Designing a minibinder against UPF0235 protein UR26_C0008G0009

The target is the bacterial UPF0235 protein UR26_C0008G0009.

Target sequence: MAVIFEVKVVPSSGCNKWVMDKSGKLKCYLKSAPERGLANYELISLIAKALKLTKMDVEIVSGQTSRNKKVKVLADIKLSDILEKLGVKDIDLGRQGNILG

Starting binder sequence: MTEKEFKQKLIYENVEEVEKVAPDSGKIIKEVKEEALNQVELPKGVEYVMLLILRRLVKKGILTKEQGVYFMGLAKASVDANEERIEKLRNQ

Structure prediction before any mutation:
């Protein structure tokens, strides 16, 4: 069982955070520089930790050198549950309480 | 021993542990070893290269997932221990 979803990464941030914009695009802010491999490893590590999975269960299947990546999670889990466990926040609404469609 | 030489030795030692369990892994290991030498300067780079090797070996059925997780843990422990050794070399 596996789930694949898209993530836009923002490397060299001062923090780790997950944001969903109003177009439904998932973003991940990473501390690591954009150097080859470092941002990818941090992304995999963050997802694995949040989902209580091993790094073997999380793979970047496209976009290895792009900010726009597809991530595969080898688990029987729905995307909505993944987003909940990642702690995704809504950037475009700024305020909590609005329901995203 | 230079810091570069020490990091290269660490990579080779971790690969040898995998080869003890999966002797038919040699071609995949050789492919990734050359890439790993380009990333020896950063400890997290070594961990990521090991993750890529182990994932490929698990996908091909050469290792079980459990073995891959075990060897990934060994790689991380080796890198963590090596960070202390690198600190000592830098302070000499």
């Amino acid at each position: 069982m596996a789930v694949i979803f898209e993530v836009k990464v923002v490397p060299s941030s001062g923090c780790n955070k997950w944001v969903m914009d109003k177009s439904g695009k998932l973003k991940c802010y990473l501390k690591s520089a954009p150097e080859r491999g470092l941002a990818n490893y941090e992304l995999i590590s963050l997802i694995a930790k949040a989902l209580k999975l091993t790094k073997m269960d999380v793979e970047i299947v496209s976009g290895q050198t792009s900010r726009n990546k597809k991530v595969k999670v080898l688990a029987d889990i729905k995307l909505s549950d993944i987003l909940e466990k990642l702690g995704v926040k809504d950037i475009d609404l700024g305020r909590q309480g609005n329901i995203l469609g | 021993m230079t810091e570069k030489e020490f990091k290269q030795k660490l990579i080779y030692e971790n690969v040898e542990e995998v080869e003890k369990v999966a002797p038919d892994s040699g071609k995949i290991i050789k492919e990734v070893k050359e890439e790993a030498l380009n990333q020896v300067e950063l400890p997290k780079g070594v961990e990521y290269v090991m993750l890529l090797i182990l994932r490929r070996l698990v996908k091909k059925g050469i290792l079980t997932k459990e073995q891959g997780v075990y060897f990934m843990g060994l790689a991380k422990a080796s890198v963590d221990a090596n960070e202390e050794r690198i600190e000592k070399l830098r302070n000499q």

All structures and outcomes here are computational predictions and have not been tested experimentally.

Carrying R85K, the modelled complex appears as stable as that of the starting design, which remains the working design. Position 85 lies in the binder's fourth helix, where neither arginine nor lysine makes steady contact with the target, and the replacement keeps the positive charge.

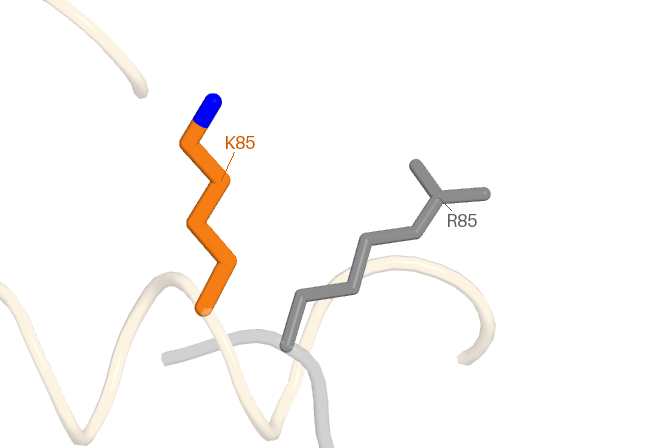
R85K, with no target residue close enough to draw; close-ups show old side chains in gray, new ones in orange and target residues in blue. Here and below, any dashes link polar atoms that lie close in one sampled model; the text follows the consensus of the predictions, so the two can differ.

Against the target, the P23K variant is predicted to perform on a par with the working design, and it is not kept. Lysine frees a binder loop from the backbone constraint of proline, but neither residue engages the target.

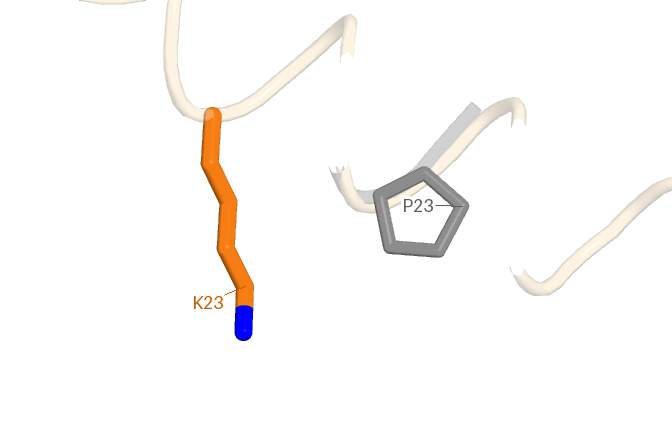
P23K, with the old binder laid onto the new pose and no target residue close enough to draw.

Consider E47N+R55D+K65A. It greatly hurts predicted binding, leaving no reliable docked arrangement. In the working design, the binder's third helix uses Glu47 to hydrogen-bond to target Tyr41, and Arg55 to hydrogen-bond to the backbone of target Lys55 and Val58 while resting against target Glu59. Binder Lys65, in the fourth helix, forms a salt bridge with target Asp57. Removing positive charges and adding a negative one beside this acidic patch is a plausible cause, though the replacements cannot be judged separately.

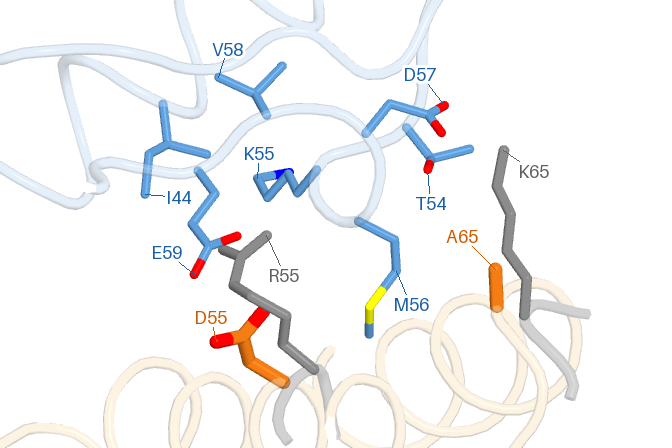
R55D and K65A laid onto the earlier pose, near target Lys55, Asp57, Val58 and Glu59.

The binder next receives L42R+L54F+K65R. The predicted outcome is a steep decline, with no dependable model of the complex. Binder Leu42, in a loop, has no steady contact to lose, whereas Leu54 in the third helix lies against target Met56. Phenylalanine may be too bulky there, or arginine may pair with target Asp57 less well than lysine despite having the same charge.

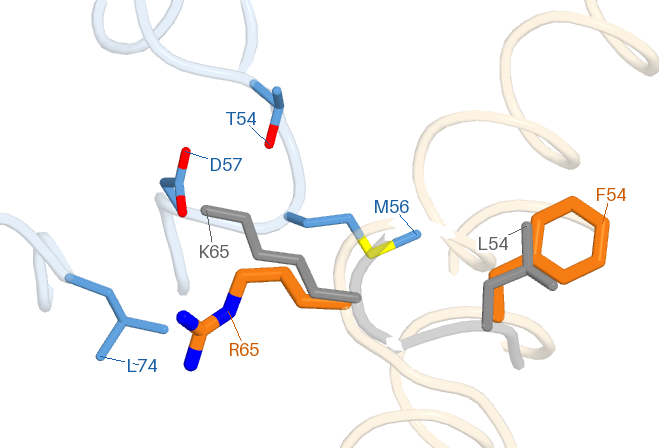
K65R and L54F laid onto the earlier pose, near target Thr54, Met56, Asp57 and Leu74.

With N38E+L42Y+R55M on the binder, predicted binding is far down, and its placement becomes uncertain. Of the original residues, only Arg55 steadily contacts the target. Methionine has a long side chain too, but lacks the charge and the hydrogen-bond donors that suit the target's backbone carbonyls, making it the likeliest culprit.

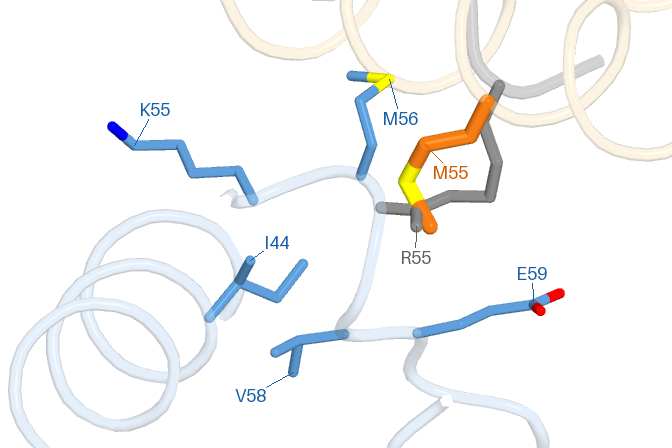
R55M, with target Ile44, Lys55, Met56, Val58 and Glu59.

The affinity predicted for E13K+L42I+R85I shows no departure from the working design, which stays as it is. Binder positions 13 and 85 remain out of contact, while Ile42 now leans on target Gln64 and Thr65. A new contact does not necessarily bring a net gain.

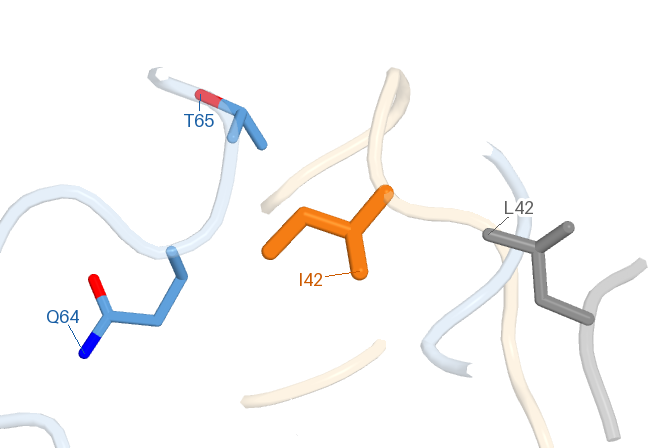
L42I beside target Gln64 and Thr65, with the old binder laid onto the new pose.

Carrying K33L+A36E+V58K, the modelled complex appears more stable, and this variant becomes the working design. The replacements at 33 and 36, in the binder's second helix, make no steady target contact. In the third helix, Lys58 reaches target Met56, which the shorter valine did not; the hydrocarbon stem of lysine can cover a nonpolar neighbor while its charged tip stays in water. Binder Tyr48 also gains a hydrogen bond to target Asn40. Both contacts may contribute, but no single replacement can take the credit.

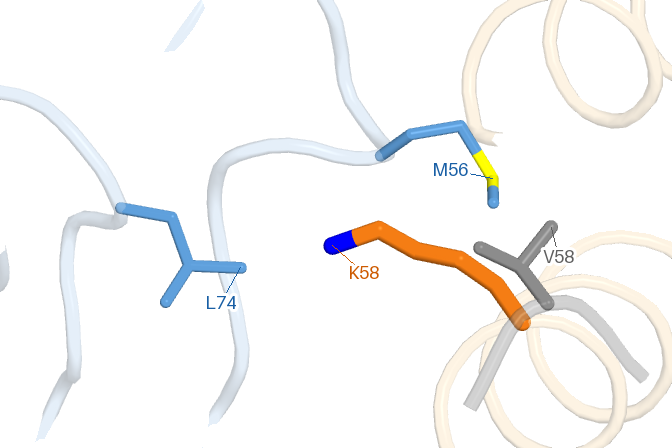
V58K, with target Met56 and Leu74.

Against the target, the P23K+L42S variant is predicted to perform better than the working design, and both replacements are carried forward. Binder Lys23 still makes no steady contact. Where Leu42 only grazed target Gly37 and Leu38, the smaller Ser42 settles against target Leu38. Binder Glu41 also comes to rest on target Glu35, despite their like charges. Since P23K alone was neutral earlier, a better-seated loop around Ser42 is a reasonable inference, although the background has changed since that test.

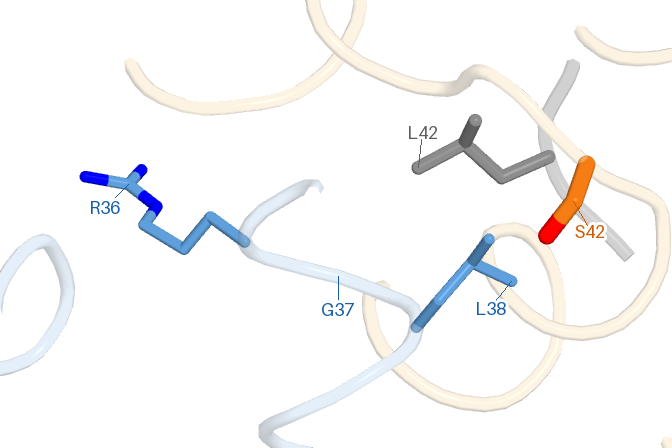
L42S, with target Arg36, Gly37 and Leu38.

Now take K7L+E19K+G45L. It helps predicted binding and becomes the working design. Binder positions 7 and 19, in the first helix, stay clear of the target. Near the start of the third helix, Leu45 supplies a nonpolar side chain where glycine had none, and fits against target Gly37 and Leu38. Leucine also favors a helix more than glycine does. These effects may outweigh the contacts lost between binder Glu41 and target Glu35 and between binder Lys44 and target Tyr41, though G45L is not tested alone.

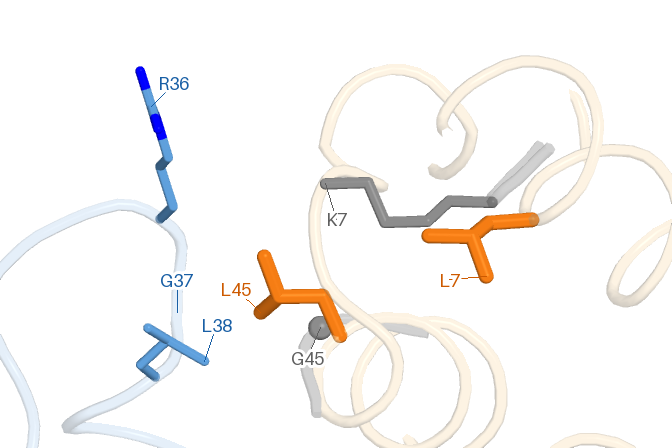
G45L and K7L, with target Arg36, Gly37 and Leu38.

The binder is then given E41K+L45D+K59R. The predicted outcome is a decline, so the variant is set aside. Binder Glu41, which in the working design forms a salt bridge with target Arg36, gives way to a lysine that merely brushes target Glu35. Asp45, short and charged, keeps little of leucine's contact with target Gly37 and Leu38, and binder Arg55 loses its hydrogen bond to the backbone of target Lys55. Binder Arg59 preserves the salt bridge to target Glu59, and binder Glu36 gains one to target Arg36, but these apparently do not compensate.

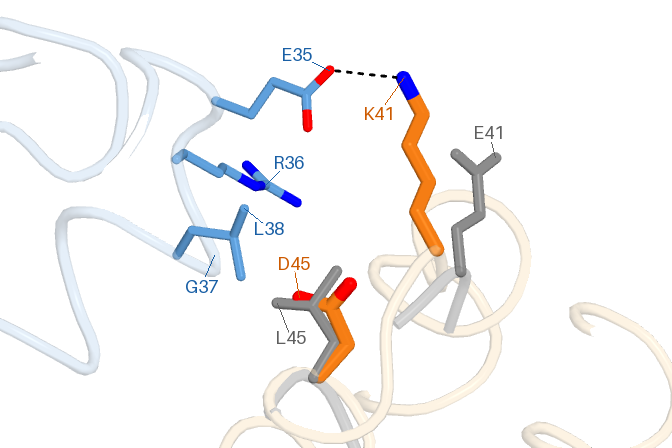
L45D and E41K, with target Glu35, Arg36, Gly37 and Leu38.

With L45G+E47R+K65Q on the binder, predicted binding falls sharply and no convincing complex emerges. Glycine gives up the leucine's packing, but earlier designs docked with Gly45, so that alone is an unlikely explanation. Arginine reverses the charge next to target Tyr41, and neutral glutamine cannot maintain the salt bridge to target Asp57.

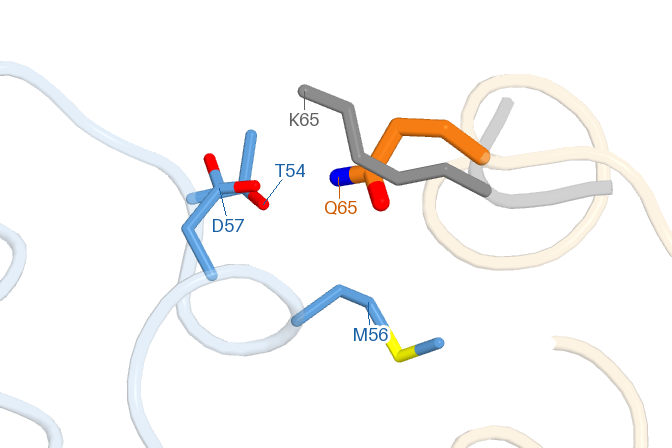
K65Q laid onto the earlier pose, near target Thr54, Met56 and Asp57.

The affinity predicted for E47D+K58R shows a large decline from the working design, and the binding mode is unresolved. Both replacements conserve charge, which points to shape. Aspartate may be too short to lie against target Tyr41 as glutamate does, or arginine's broad tip may fit poorly beside target Met56.

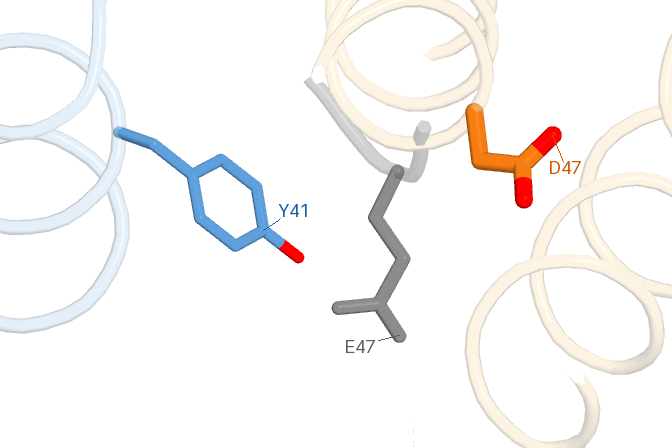
E47D laid onto the earlier pose, beside target Tyr41.

Carrying R85K, now on the updated background, the modelled complex appears more stable, and the replacement enters the working design. Binder position 85 still has no steady target contact, and binder Arg55 loses its hydrogen bond to the backbone of target Lys55. The contacts do not explain the gain from a replacement that was neutral before.

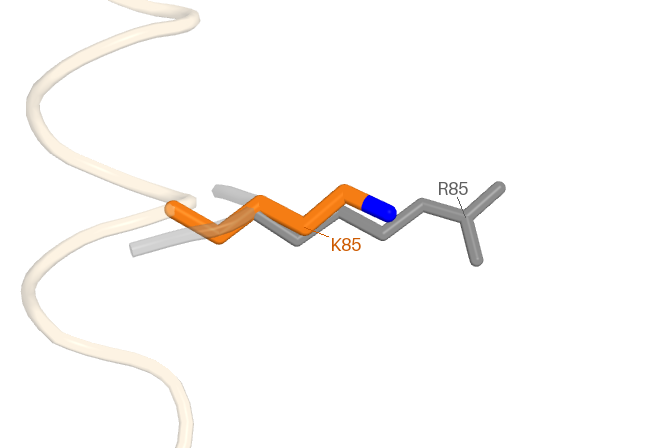
R85K, with no target residue close enough to draw.

Against the target, the Q39R+L51K variant is predicted to perform far worse than the working design, with no trustworthy docking. Binder Leu51, in the third helix, nestles among target Tyr41, Ile44, Lys55 and Met56. Lysine would bury a charge in this largely nonpolar site, which is usually costly. Arg39, in the binder's second helix, may add repulsion, since the glutamine it replaces skims target Arg36.

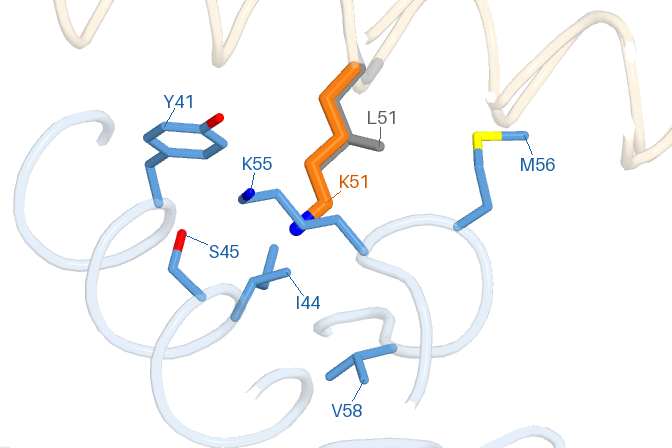
L51K laid onto the earlier pose, among target Tyr41, Ile44, Lys55 and Met56.

Consider Q39N+K59Y+V69Y. It hurts predicted binding badly. Binder Asn39 keeps the faint contact with target Arg36. In the fourth helix, Tyr69 retains valine's contact with target Thr54, reaches target Met56 and hydrogen-bonds to target Asp57, while binder Met72 also meets that methionine. Binder Tyr59, however, loses the salt bridge to target Glu59 and makes no steady contact in its place. That loss, or strain from fitting a ring at 69, may outweigh the added contacts.

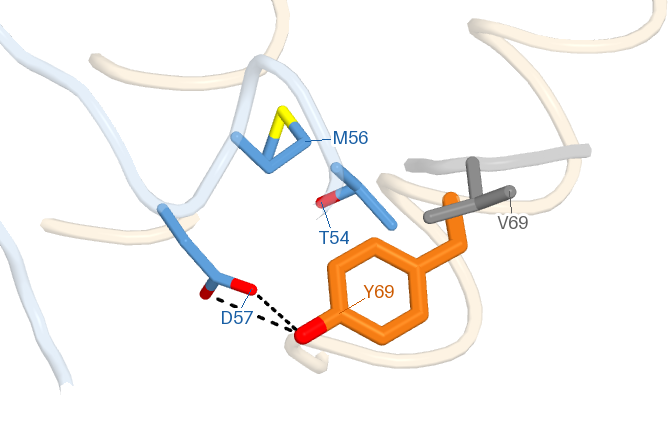
V69Y, with target Thr54, Met56 and Asp57.

Another variant introduces E47H+G68D+M72V. The predicted outcome is a severe decline, and the binder finds no well-defined position. Binder Glu47 and Met72 both lie against target Tyr41, with the glutamate also hydrogen-bonding to it, and histidine and the shorter valine may not reproduce that fit. Binder Gly68, in the fourth helix, just touches target Met56, so aspartate would bring bulk and charge near a nonpolar side chain.

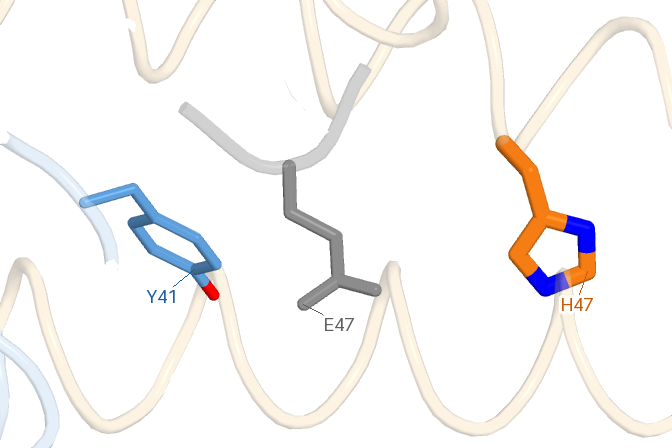
E47H laid onto the earlier pose, beside target Tyr41.

With L45V+E47L+G68P on the binder, predicted binding is far below the working design, and the docking is unreliable. Valine has less reach toward target Gly37 and Leu38, and a leucine side chain at 47 cannot hydrogen-bond to target Tyr41. Proline tends to break helices, so it may also distort the binder's fourth helix.

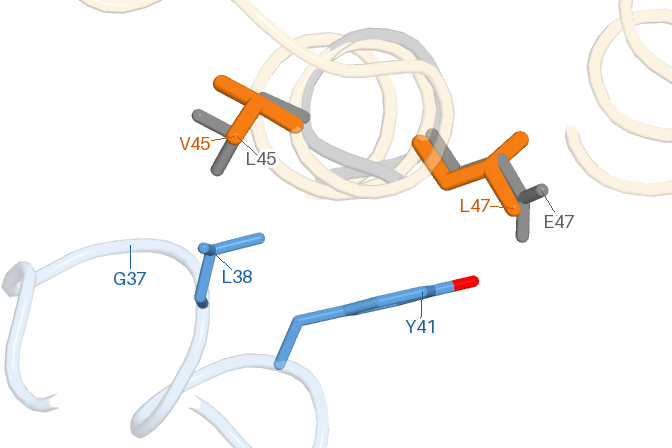
L45V and E47L laid onto the earlier pose, near target Gly37, Leu38 and Tyr41.

The affinity predicted for Q39R+S42I shows a large decline from the working design. Binder Arg39 sits close to the like charge of target Arg36, Ile42 loses serine's light touch on target Leu38, and binder Leu45 slips off target Gly37. Binder Arg55 regains its hydrogen bond to the backbone of target Lys55, evidently without rescuing the variant. Isoleucine at 42 was tolerated on an earlier background, so charge repulsion is the stronger suspect.

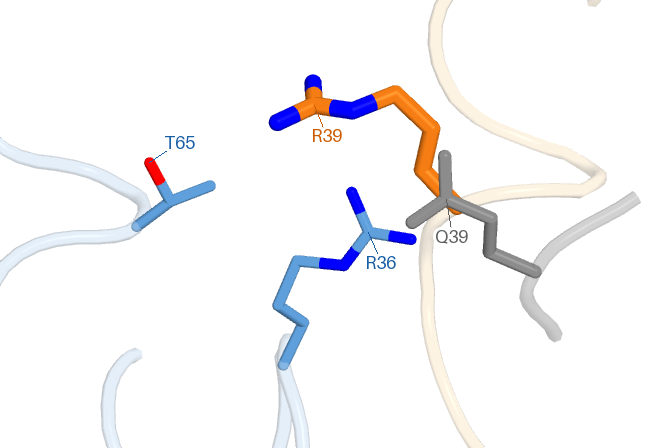
Q39R near target Arg36 and Thr65, with the old binder laid onto the new pose.

Carrying Y48F+R55V+K65G, the modelled complex appears far less stable than that of the working design, and its geometry is uncertain. Phenylalanine keeps the ring that binder Tyr48 lays against target Gly37, Asn40 and Tyr41, but lacks the hydroxyl for hydrogen bonding to Asn40. Valine and glycine remove the positive side chains that reach the backbone of target Val58 and the carboxylate of target Asp57. Any of these losses could contribute.

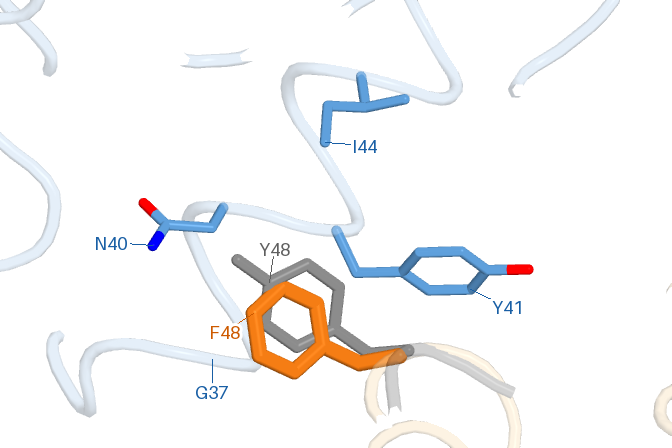
Y48F laid onto the earlier pose, near target Gly37, Asn40, Tyr41 and Ile44.

The best design overall is the working design, which combines K7L+E19K+P23K+K33L+A36E+L42S+G45L+V58K+R85K. It is predicted to bind far better than the starting design, with a confidently modelled interface.

Final binder sequence: MTEKEFLQKLIYENVEEVKKVAKDSGKIIKEVLEEELNQVESPKLVEYVMLLILRRLKKKGILTKEQGVYFMGLAKASVDANEEKIEKLRNQ

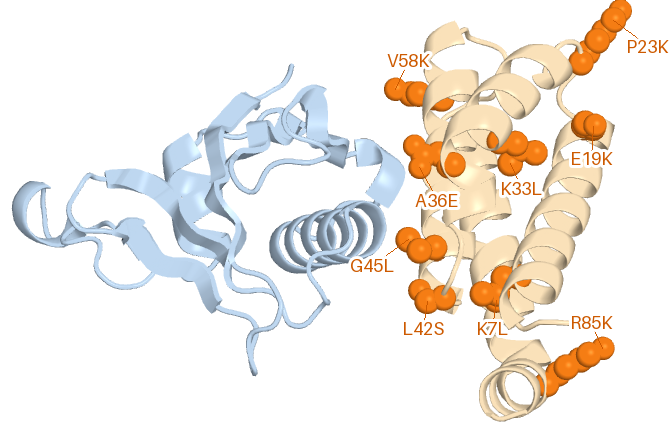
The final complex, with the target in pale blue, the binder in pale orange and side chains that differ from the start as orange spheres.

For this target, the predictions favor a nonpolar core supplied mainly by the binder's third helix. Leu51 sits among target Tyr41, Ile44, Lys55 and Met56, Leu54 and the stem of Lys58 cover target Met56, and Leu45 covers target Gly37 and Leu38. The fourth helix adds Val69 against target Thr54 and Met72 against target Tyr41. Binder Glu47 and Tyr48 combine packing with hydrogen bonds to target Tyr41 and Asn40, respectively, and a small serine appears to suit binder position 42.

Around this core, the predictions favor complementary charges: binder Lys65 for target Asp57, binder Lys59 for target Glu59, binder Arg55 for the backbone of target Val58, and binder Glu36 for target Arg36. They disfavor variants that put charge at binder position 45 or 51, place a positive residue near target Arg36, add bulk at 54, 68 or 69, or replace Glu47, Arg55 or Lys65, even conservatively. Because those replacements all came in combinations, the role of each remains an inference.